# Reshaping a nanobody against an HNH endonuclease

A loop proline stands out at this site on a Caudoviricetes HNH endonuclease: the starting nanobody surrounds it with side chains from CDR2, CDR3 and the framework. All structures and binding outcomes here are computational estimates, and none has been measured.

Target: MQEEWREIAEFPGYSVSNAGGVRNDDTGRIMARQVNGRGIVYVGVCKRGPDSLVVQHKRSVSVLVAQTFVPQPSEEFDTPIHLDGDRFNNDVTNILWRPRWFAIKYGQQFQQDGPSFNRPVQIIETEEVYESSWDAATKLGLLDREIAMSVMSRCYVWPIFQHFRLLDRK

Starting nanobody: EVQLVESGGGLVQAGGSLRLSCAASGSISRVIVMGWYRQAPGKQRVVVASIFSSGNTLYSNSVKGRFTISRDNAKNTVYLQMNSLKPEDTAVYYCWLQLIGEPNYWGQGTQVTVSS

The two are predicted to dock like this:
Amino acid sequence: MQEEWREIAEFPGYSVSNAGGVRNDDTGRIMARQVNGRGIVYVGVCKRGPDSLVVQHKRSVSVLVAQTFVPQPSEEFDTPIHLDGDRFNNDVTNILWRPRWFAIKYGQQFQQDGPSFNRPVQIIETEEVYESSWDAATKLGLLDREIAMSVMSRCYVWPIFQHFRLLDRK
Amino acid sequence: EVQLVESGGGLVQAGGSLRLSCAASGSISRVIVMGWYRQAPGKQRVVVASIFSSGNTLYSNSVKGRFTISRDNAKNTVYLQMNSLKPEDTAVYYCWLQLIGEPNYWGQGTQVTVSS
Repeated sequence: MQEEWREIAEFPGYSVSNAGGVRNDDTGRIMARQVNGRGIVYVGVCKRGPDSLVVQHKRSVSVLVAQTFVPQPSEEFDTPIHLDGDRFNNDVTNILWRPRWFAIKYGQQFQQDGPSFNRPVQIIETEEVYESSWDAATKLGLLDREIAMSVMSRCYVWPIFQHFRLLDRK
Repeated sequence: EVQLVESGGGLVQAGGSLRLSCAASGSISRVIVMGWYRQAPGKQRVVVASIFSSGNTLYSNSVKGRFTISRDNAKNTVYLQMNSLKPEDTAVYYCWLQLIGEPNYWGQGTQVTVSS
């Protein structure tokens, strides 16, 4: 996929790429990525205030990518997640919108000791197969625990509203 | 490799209705969500409505009760029925879709103008 640059609507004169680059369009400079105490990757960007003075702002790279390239299903899906859990991977294919409560749980699952099922799982409705519950969770932006509940109790998995089953390797 | 073709925009008086269509073609076997954004002059794009492959729908608060999103799975087409239109609904409406493991796809946009 070719890198695509689009102007950041909030910050005229700056662009963001689908690979997570941020550029000052006047100078061609790629803005330096910084990390705050919470592990958020951000950049400094400037715009004119109401009195024509230039004001510096800090903006999360994942938010800039998400706002520019990622469709939001509704206003409640207001928090970007990194599908692979790597906050430095701001490629558009690694970013989805989720509600904040979900995004917190999504990030927390990267501390678990492995998948709920270390065997292939299948979405019943589409027949798509994943190598494990974790493989499905990180590819689709789902909670591994909810996939496990779907296998055991046949409930839908939010937000895709589909069911999973285990496949037997035999 | 996915193409989105929007139609149904136009000029309508306040209180009127329009139906937008968006047909998706190409390799779309893994579509998760389809939907509509709109962009009013001088404003950023904002979500209007979305529909999951399951049929579940979400709406922005500004359009709830007036707009209905629906999907024809056989034609890979999403529709936006817009009723009780207001001048503030004037915007370019963009169809979009989200696929598993691929970049998101956007349509070219169709203009909707609601006169008072």

That proline is target P73. Nanobody CDR2 also meets target P159, F161 and Q162, while CDR1 reaches target E128. Residues belong to the nanobody unless marked as the target's, and numbering is sequential, without an antibody scheme. Each mutant is built on and compared with the parent sequence, meaning the best design so far.

## S to M at position 50, Q to V at position 98

Predicted affinity decreases sharply. S50 in CDR2 rests against target P73 and hydrogen bonds to its backbone, while Q98 in CDR3 grazes target V70, P71 and L96. Methionine lacks the hydroxyl and may crowd the proline, but the mutant has no reliable pose, and either replacement could be responsible.

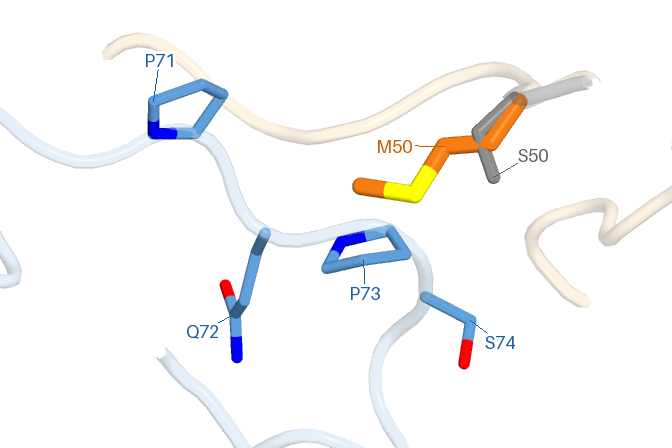
S to M at position 50 overlaid on the parent's pose near target P71 to S74, with the old side chain gray, the new one orange and the target blue. These views use one predicted model apiece and draw its polar contacts as dashes; only those that persist from model to model count as bonds in the text.

## R to Y at position 30, S to Y at position 53

This mutant is less likely to bind, by the model. R30 in CDR1 trades its salt bridge with target E128 for simple packing. Position 53 in CDR2 gives up a hydrogen bond to target Q162 and leans on target T126 instead. The rings apparently fail to repay the lost polar interactions.

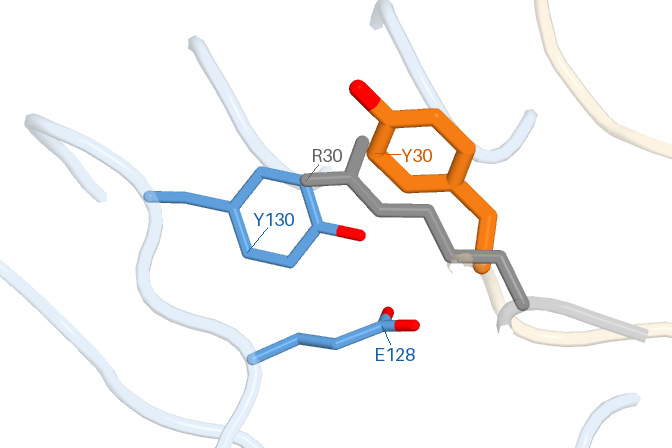
R to Y at position 30, beside target E128 and Y130.

## I to L at position 32, S to P at position 50

The pair brings a large decrease in predicted affinity. I32 in CDR1 only brushes target L140 and I160 in the parent. Proline removes the S50 hydroxyl beside target P73 and may distort the nanobody's strand, although no dependable pose confirms this.

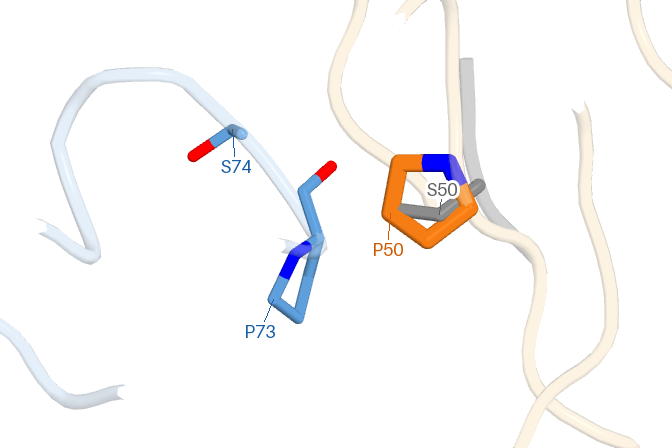
S to P at position 50 overlaid on the parent's pose, near target P73 and S74.

## Q to H at position 98

Predicted affinity decreases. Where glutamine skims target V70, P71 and L96, histidine settles against target L96. Closer packing would ordinarily look helpful, so the contacts do not explain the loss.

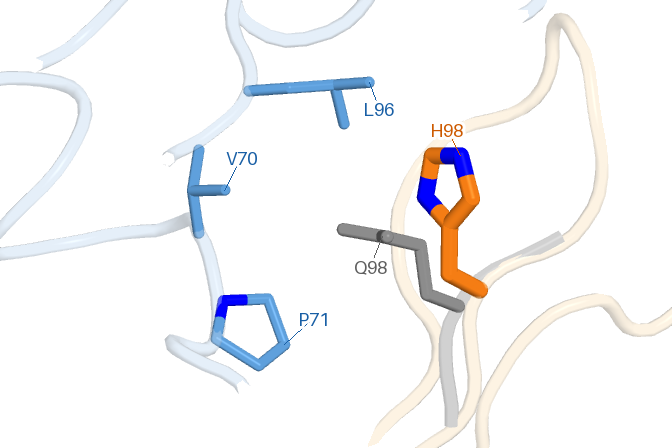
Q to H at position 98, with target V70, P71 and L96.

## S to Y at position 50, W to F at position 96

By the model, binding becomes far less likely, and the nanobody cannot be placed with confidence. W96 in CDR3 normally lies against target P71 and P73. Phenylalanine offers those prolines less aromatic surface, while tyrosine may be too bulky for the space S50 occupies.

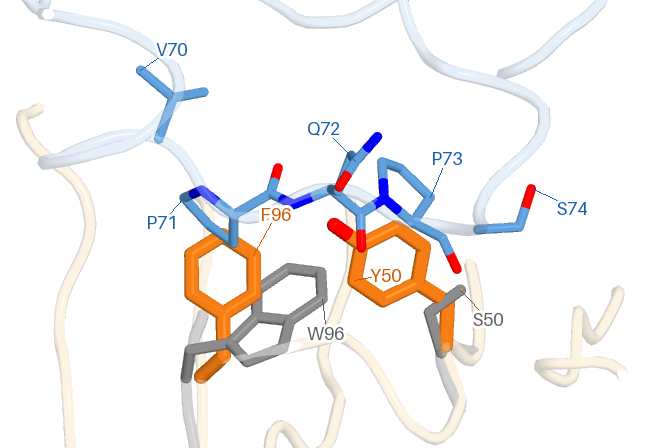
S to Y at position 50 and W to F at position 96 overlaid on the parent's pose, along target V70 to S74.

## R to N at position 30

This replacement decreases predicted affinity. Asparagine still touches target E128 but, being neutral, cannot form the salt bridge. With nothing else changed, that suggests arginine's charge or reach is useful.

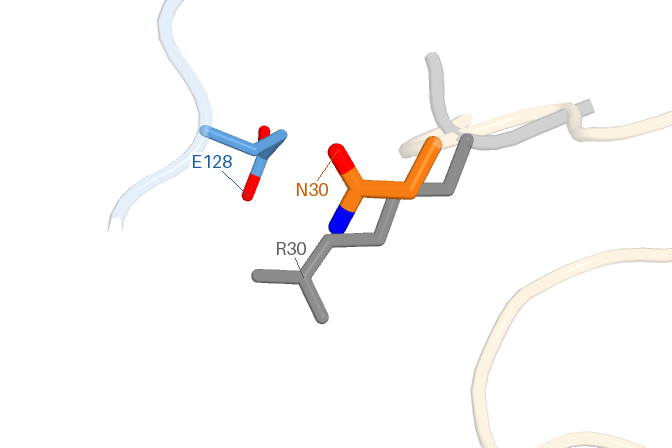
R to N at position 30, facing target E128.

## S to V at position 50, L to I at position 58

Predicted affinity decreases steeply, leaving no trustworthy pose. L58 in CDR2 covers target P73, S74 and F77 in the parent. Both new side chains branch close to the backbone and may fit poorly around target P73, and valine also lacks serine's hydroxyl.

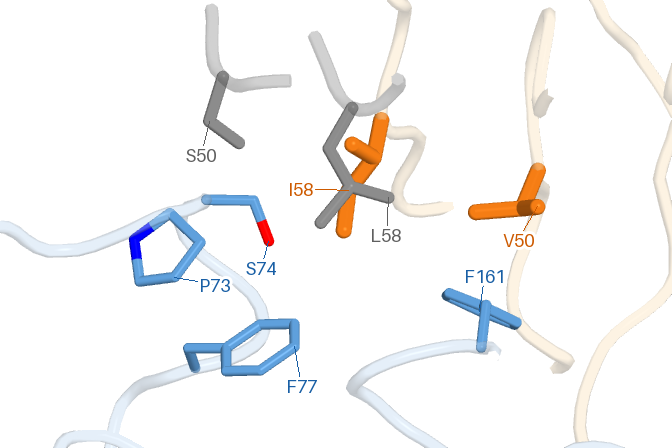
L to I at position 58 and S to V at position 50, with target P73, S74, F77 and F161.

## S to M at position 50, F to L at position 52

The model rates this mutant much less likely to bind. Besides altering the serine at target P73, it removes the CDR2 ring that lies on target P159 and F161. Either loss could matter, and the new contacts are too uncertain to read.

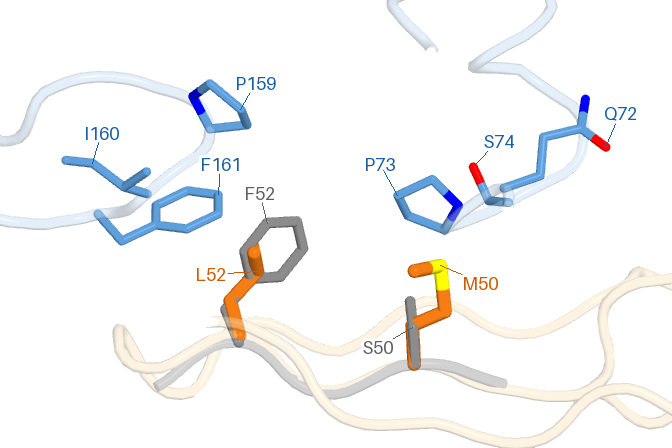
F to L at position 52 and S to M at position 50 overlaid on the parent's pose, near target P73, P159 and F161.

## N to D at position 56

Here predicted affinity decreases. Both side chains at this CDR2 position sit against target F161. Since their shapes are similar, the likely cost is placing a negative charge beside a nonpolar ring.

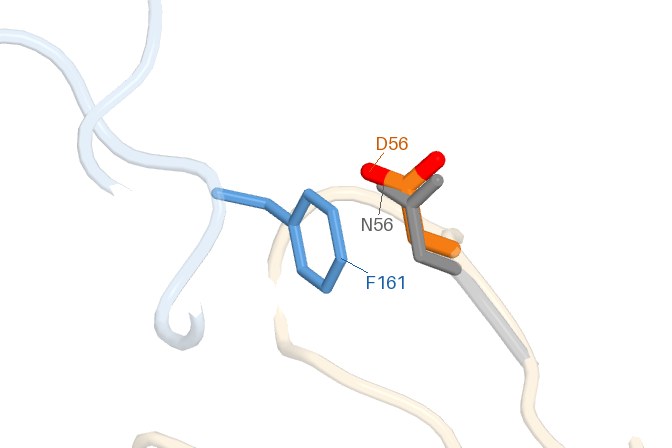
N to D at position 56, next to target F161.

## S to G at position 54, Q to H at position 98

Predicted affinity increases, and both replacements enter the parent sequence. S54 in CDR2 leans on target F161, whereas G54 forms a backbone-to-backbone hydrogen bond with target I160. H98 again meets target L96. Elsewhere, I32 closes on target L140, and F52 exchanges target F161 for target F77.

Because H98 alone is unfavorable, the gain points to glycine, by itself or in combination. Its flexibility and lack of a side chain plausibly let the backbones approach.

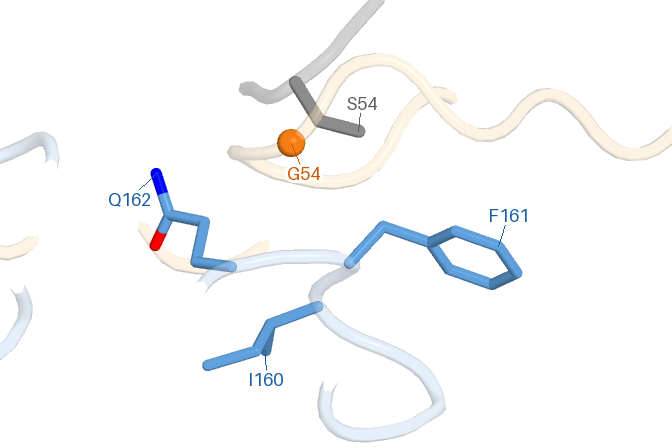
S to G at position 54, with target I160, F161 and Q162.

## V to D at position 33

Predicted affinity is essentially unchanged, so the parent sequence stays. V33 in CDR1 has no consistent target contact, and aspartate only grazes target P73, probably too lightly to matter.

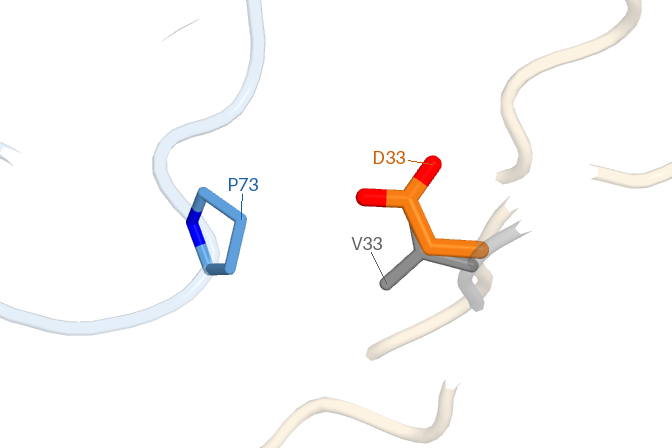
V to D at position 33, near target P73.

## S to F at position 29

Binding is less likely, by the model. S29 in CDR1 has no regular partner, while phenylalanine reaches target T126. That added contact does not account for the decline, though a bulky ring might disturb the loop.

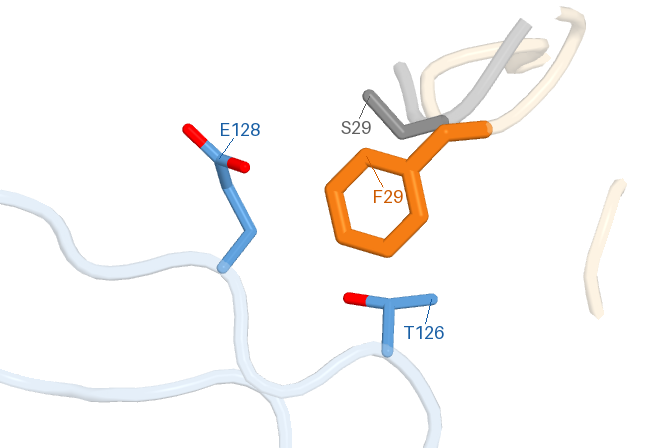
S to F at position 29, with target T126 and E128.

## S to I at position 50, Y to W at position 59

A large decrease in predicted affinity follows, with no convincing pose. Y59 in CDR2 only skims target E75, so disrupting the S50 fit against target P73 seems the likelier cause, though the pair cannot establish that.

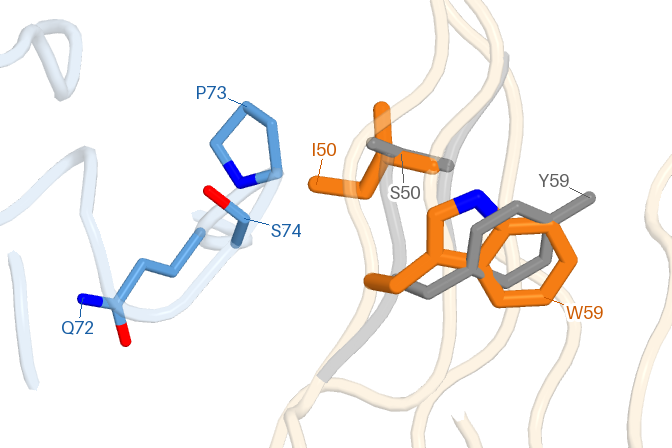
S to I at position 50 and Y to W at position 59 overlaid on the parent's pose, near target Q72, P73 and S74.

## Y to S at position 59

Predicted affinity holds about level, and the replacement is not kept. Serine, like tyrosine, hardly engages target E75, suggesting the ring is dispensable. Framework Y37 loses its packing with target Q72, and N104 its hydrogen bond to the target F69 backbone, at no evident net cost.

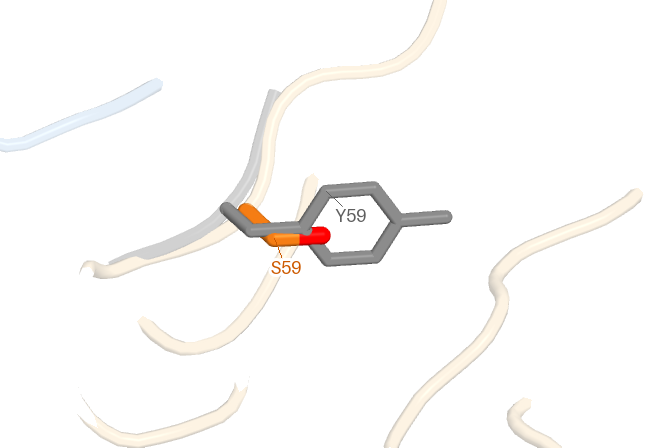
Y to S at position 59, with no target residue close enough to draw.

## N to T at position 56, G to L at position 101

This mutant is far less likely to bind, by the model, and its placement is uncertain. In the parent, N56 lies against target F161 and G101 in CDR3 brushes target T93. Branched threonine may fit the ring poorly, or leucine may restrict a turn that glycine allows.

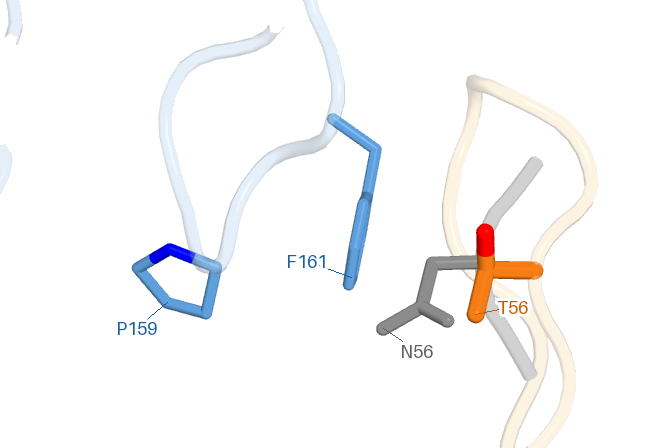
N to T at position 56, beside target P159 and F161.

## R to S at position 30, N to K at position 56

Together these decrease predicted affinity. R30 only lightly touches target E128 in the current parent, and serine gains a hydrogen bond there. K56 stays against target F161, while Y37 loses its packing with target Q72. Charge beside the ring may again be costly, but lysine's effect is not isolated.

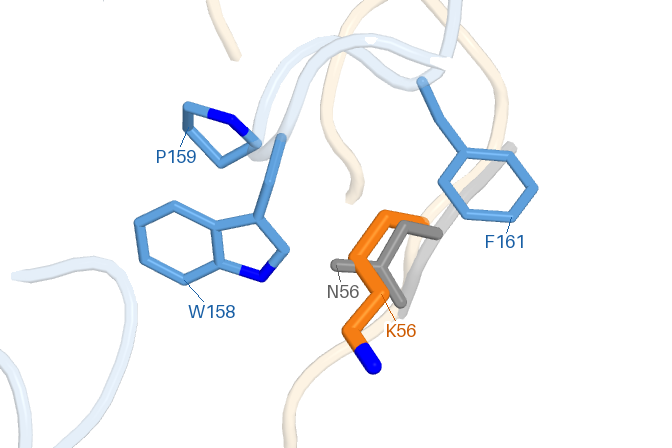
N to K at position 56, with target W158, P159 and F161.

## N to A at position 104

Predicted affinity increases, and the replacement is kept. Alanine preserves this CDR3 position's packing against target P71 but drops the hydrogen bond to the target F69 backbone. H98 also stops packing against target L96. Lost contacts do not explain a gain, though a small nonpolar group may suit the proline better than an amide that must shed water.

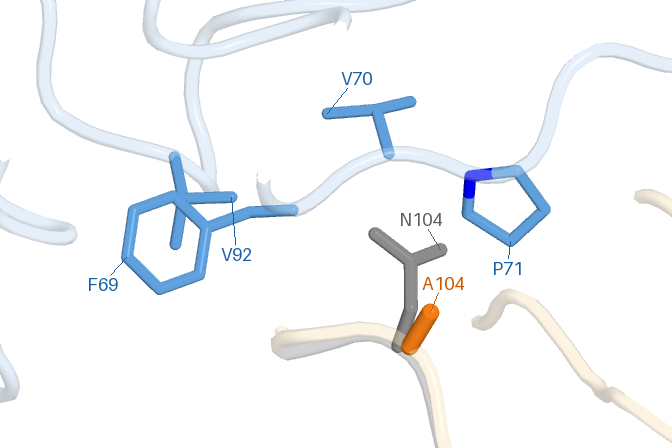
N to A at position 104, among target F69, V70, P71 and V92.

## The resulting nanobody

The best design carries G54, H98 and A104. Its predicted affinity is far above that of the starting nanobody, and its interface is modelled with confidence.

Final nanobody: EVQLVESGGGLVQAGGSLRLSCAASGSISRVIVMGWYRQAPGKQRVVVASIFSGGNTLYSNSVKGRFTISRDNAKNTVYLQMNSLKPEDTAVYYCWLHLIGEPAYWGQGTQVTVSS

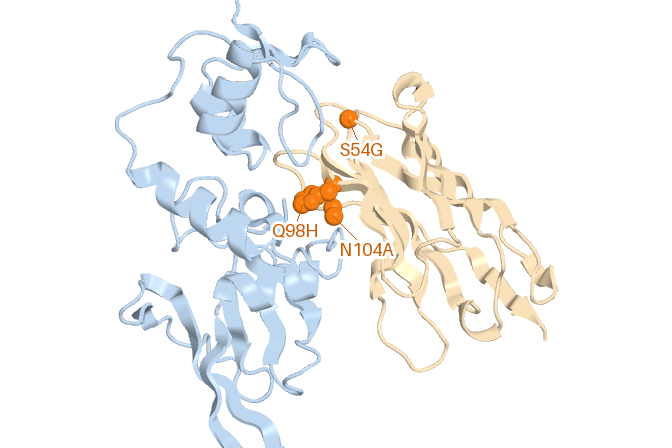
The whole final complex, with the target pale blue, the nanobody pale orange and side chains that differ from the start as orange spheres.

## What this target wants from a binder

The predictions favor aromatic and nonpolar packing around target P71 and P73, supplied by Y37, V47, F52, L58, W96 and W106, with a small alanine at position 104. Within that patch, keep the small, hydrogen-bonding S50. Every mutant that replaces it is predicted to bind far worse, although each carries a second replacement.

Along target P159 to Q162, the model prefers glycine at position 54 for backbone pairing, with neutral, polar S53 and N56 on either side. Arginine remains the preferred residue at position 30, near target E128. In CDR3, I100 and P103 add packing against target L140 and T93, respectively, though neither is varied.

Avoid bulk at position 50, charge at position 56 and large rings at positions 29, 30 and 53. The replacements tried at positions 33 and 59 make little predicted difference.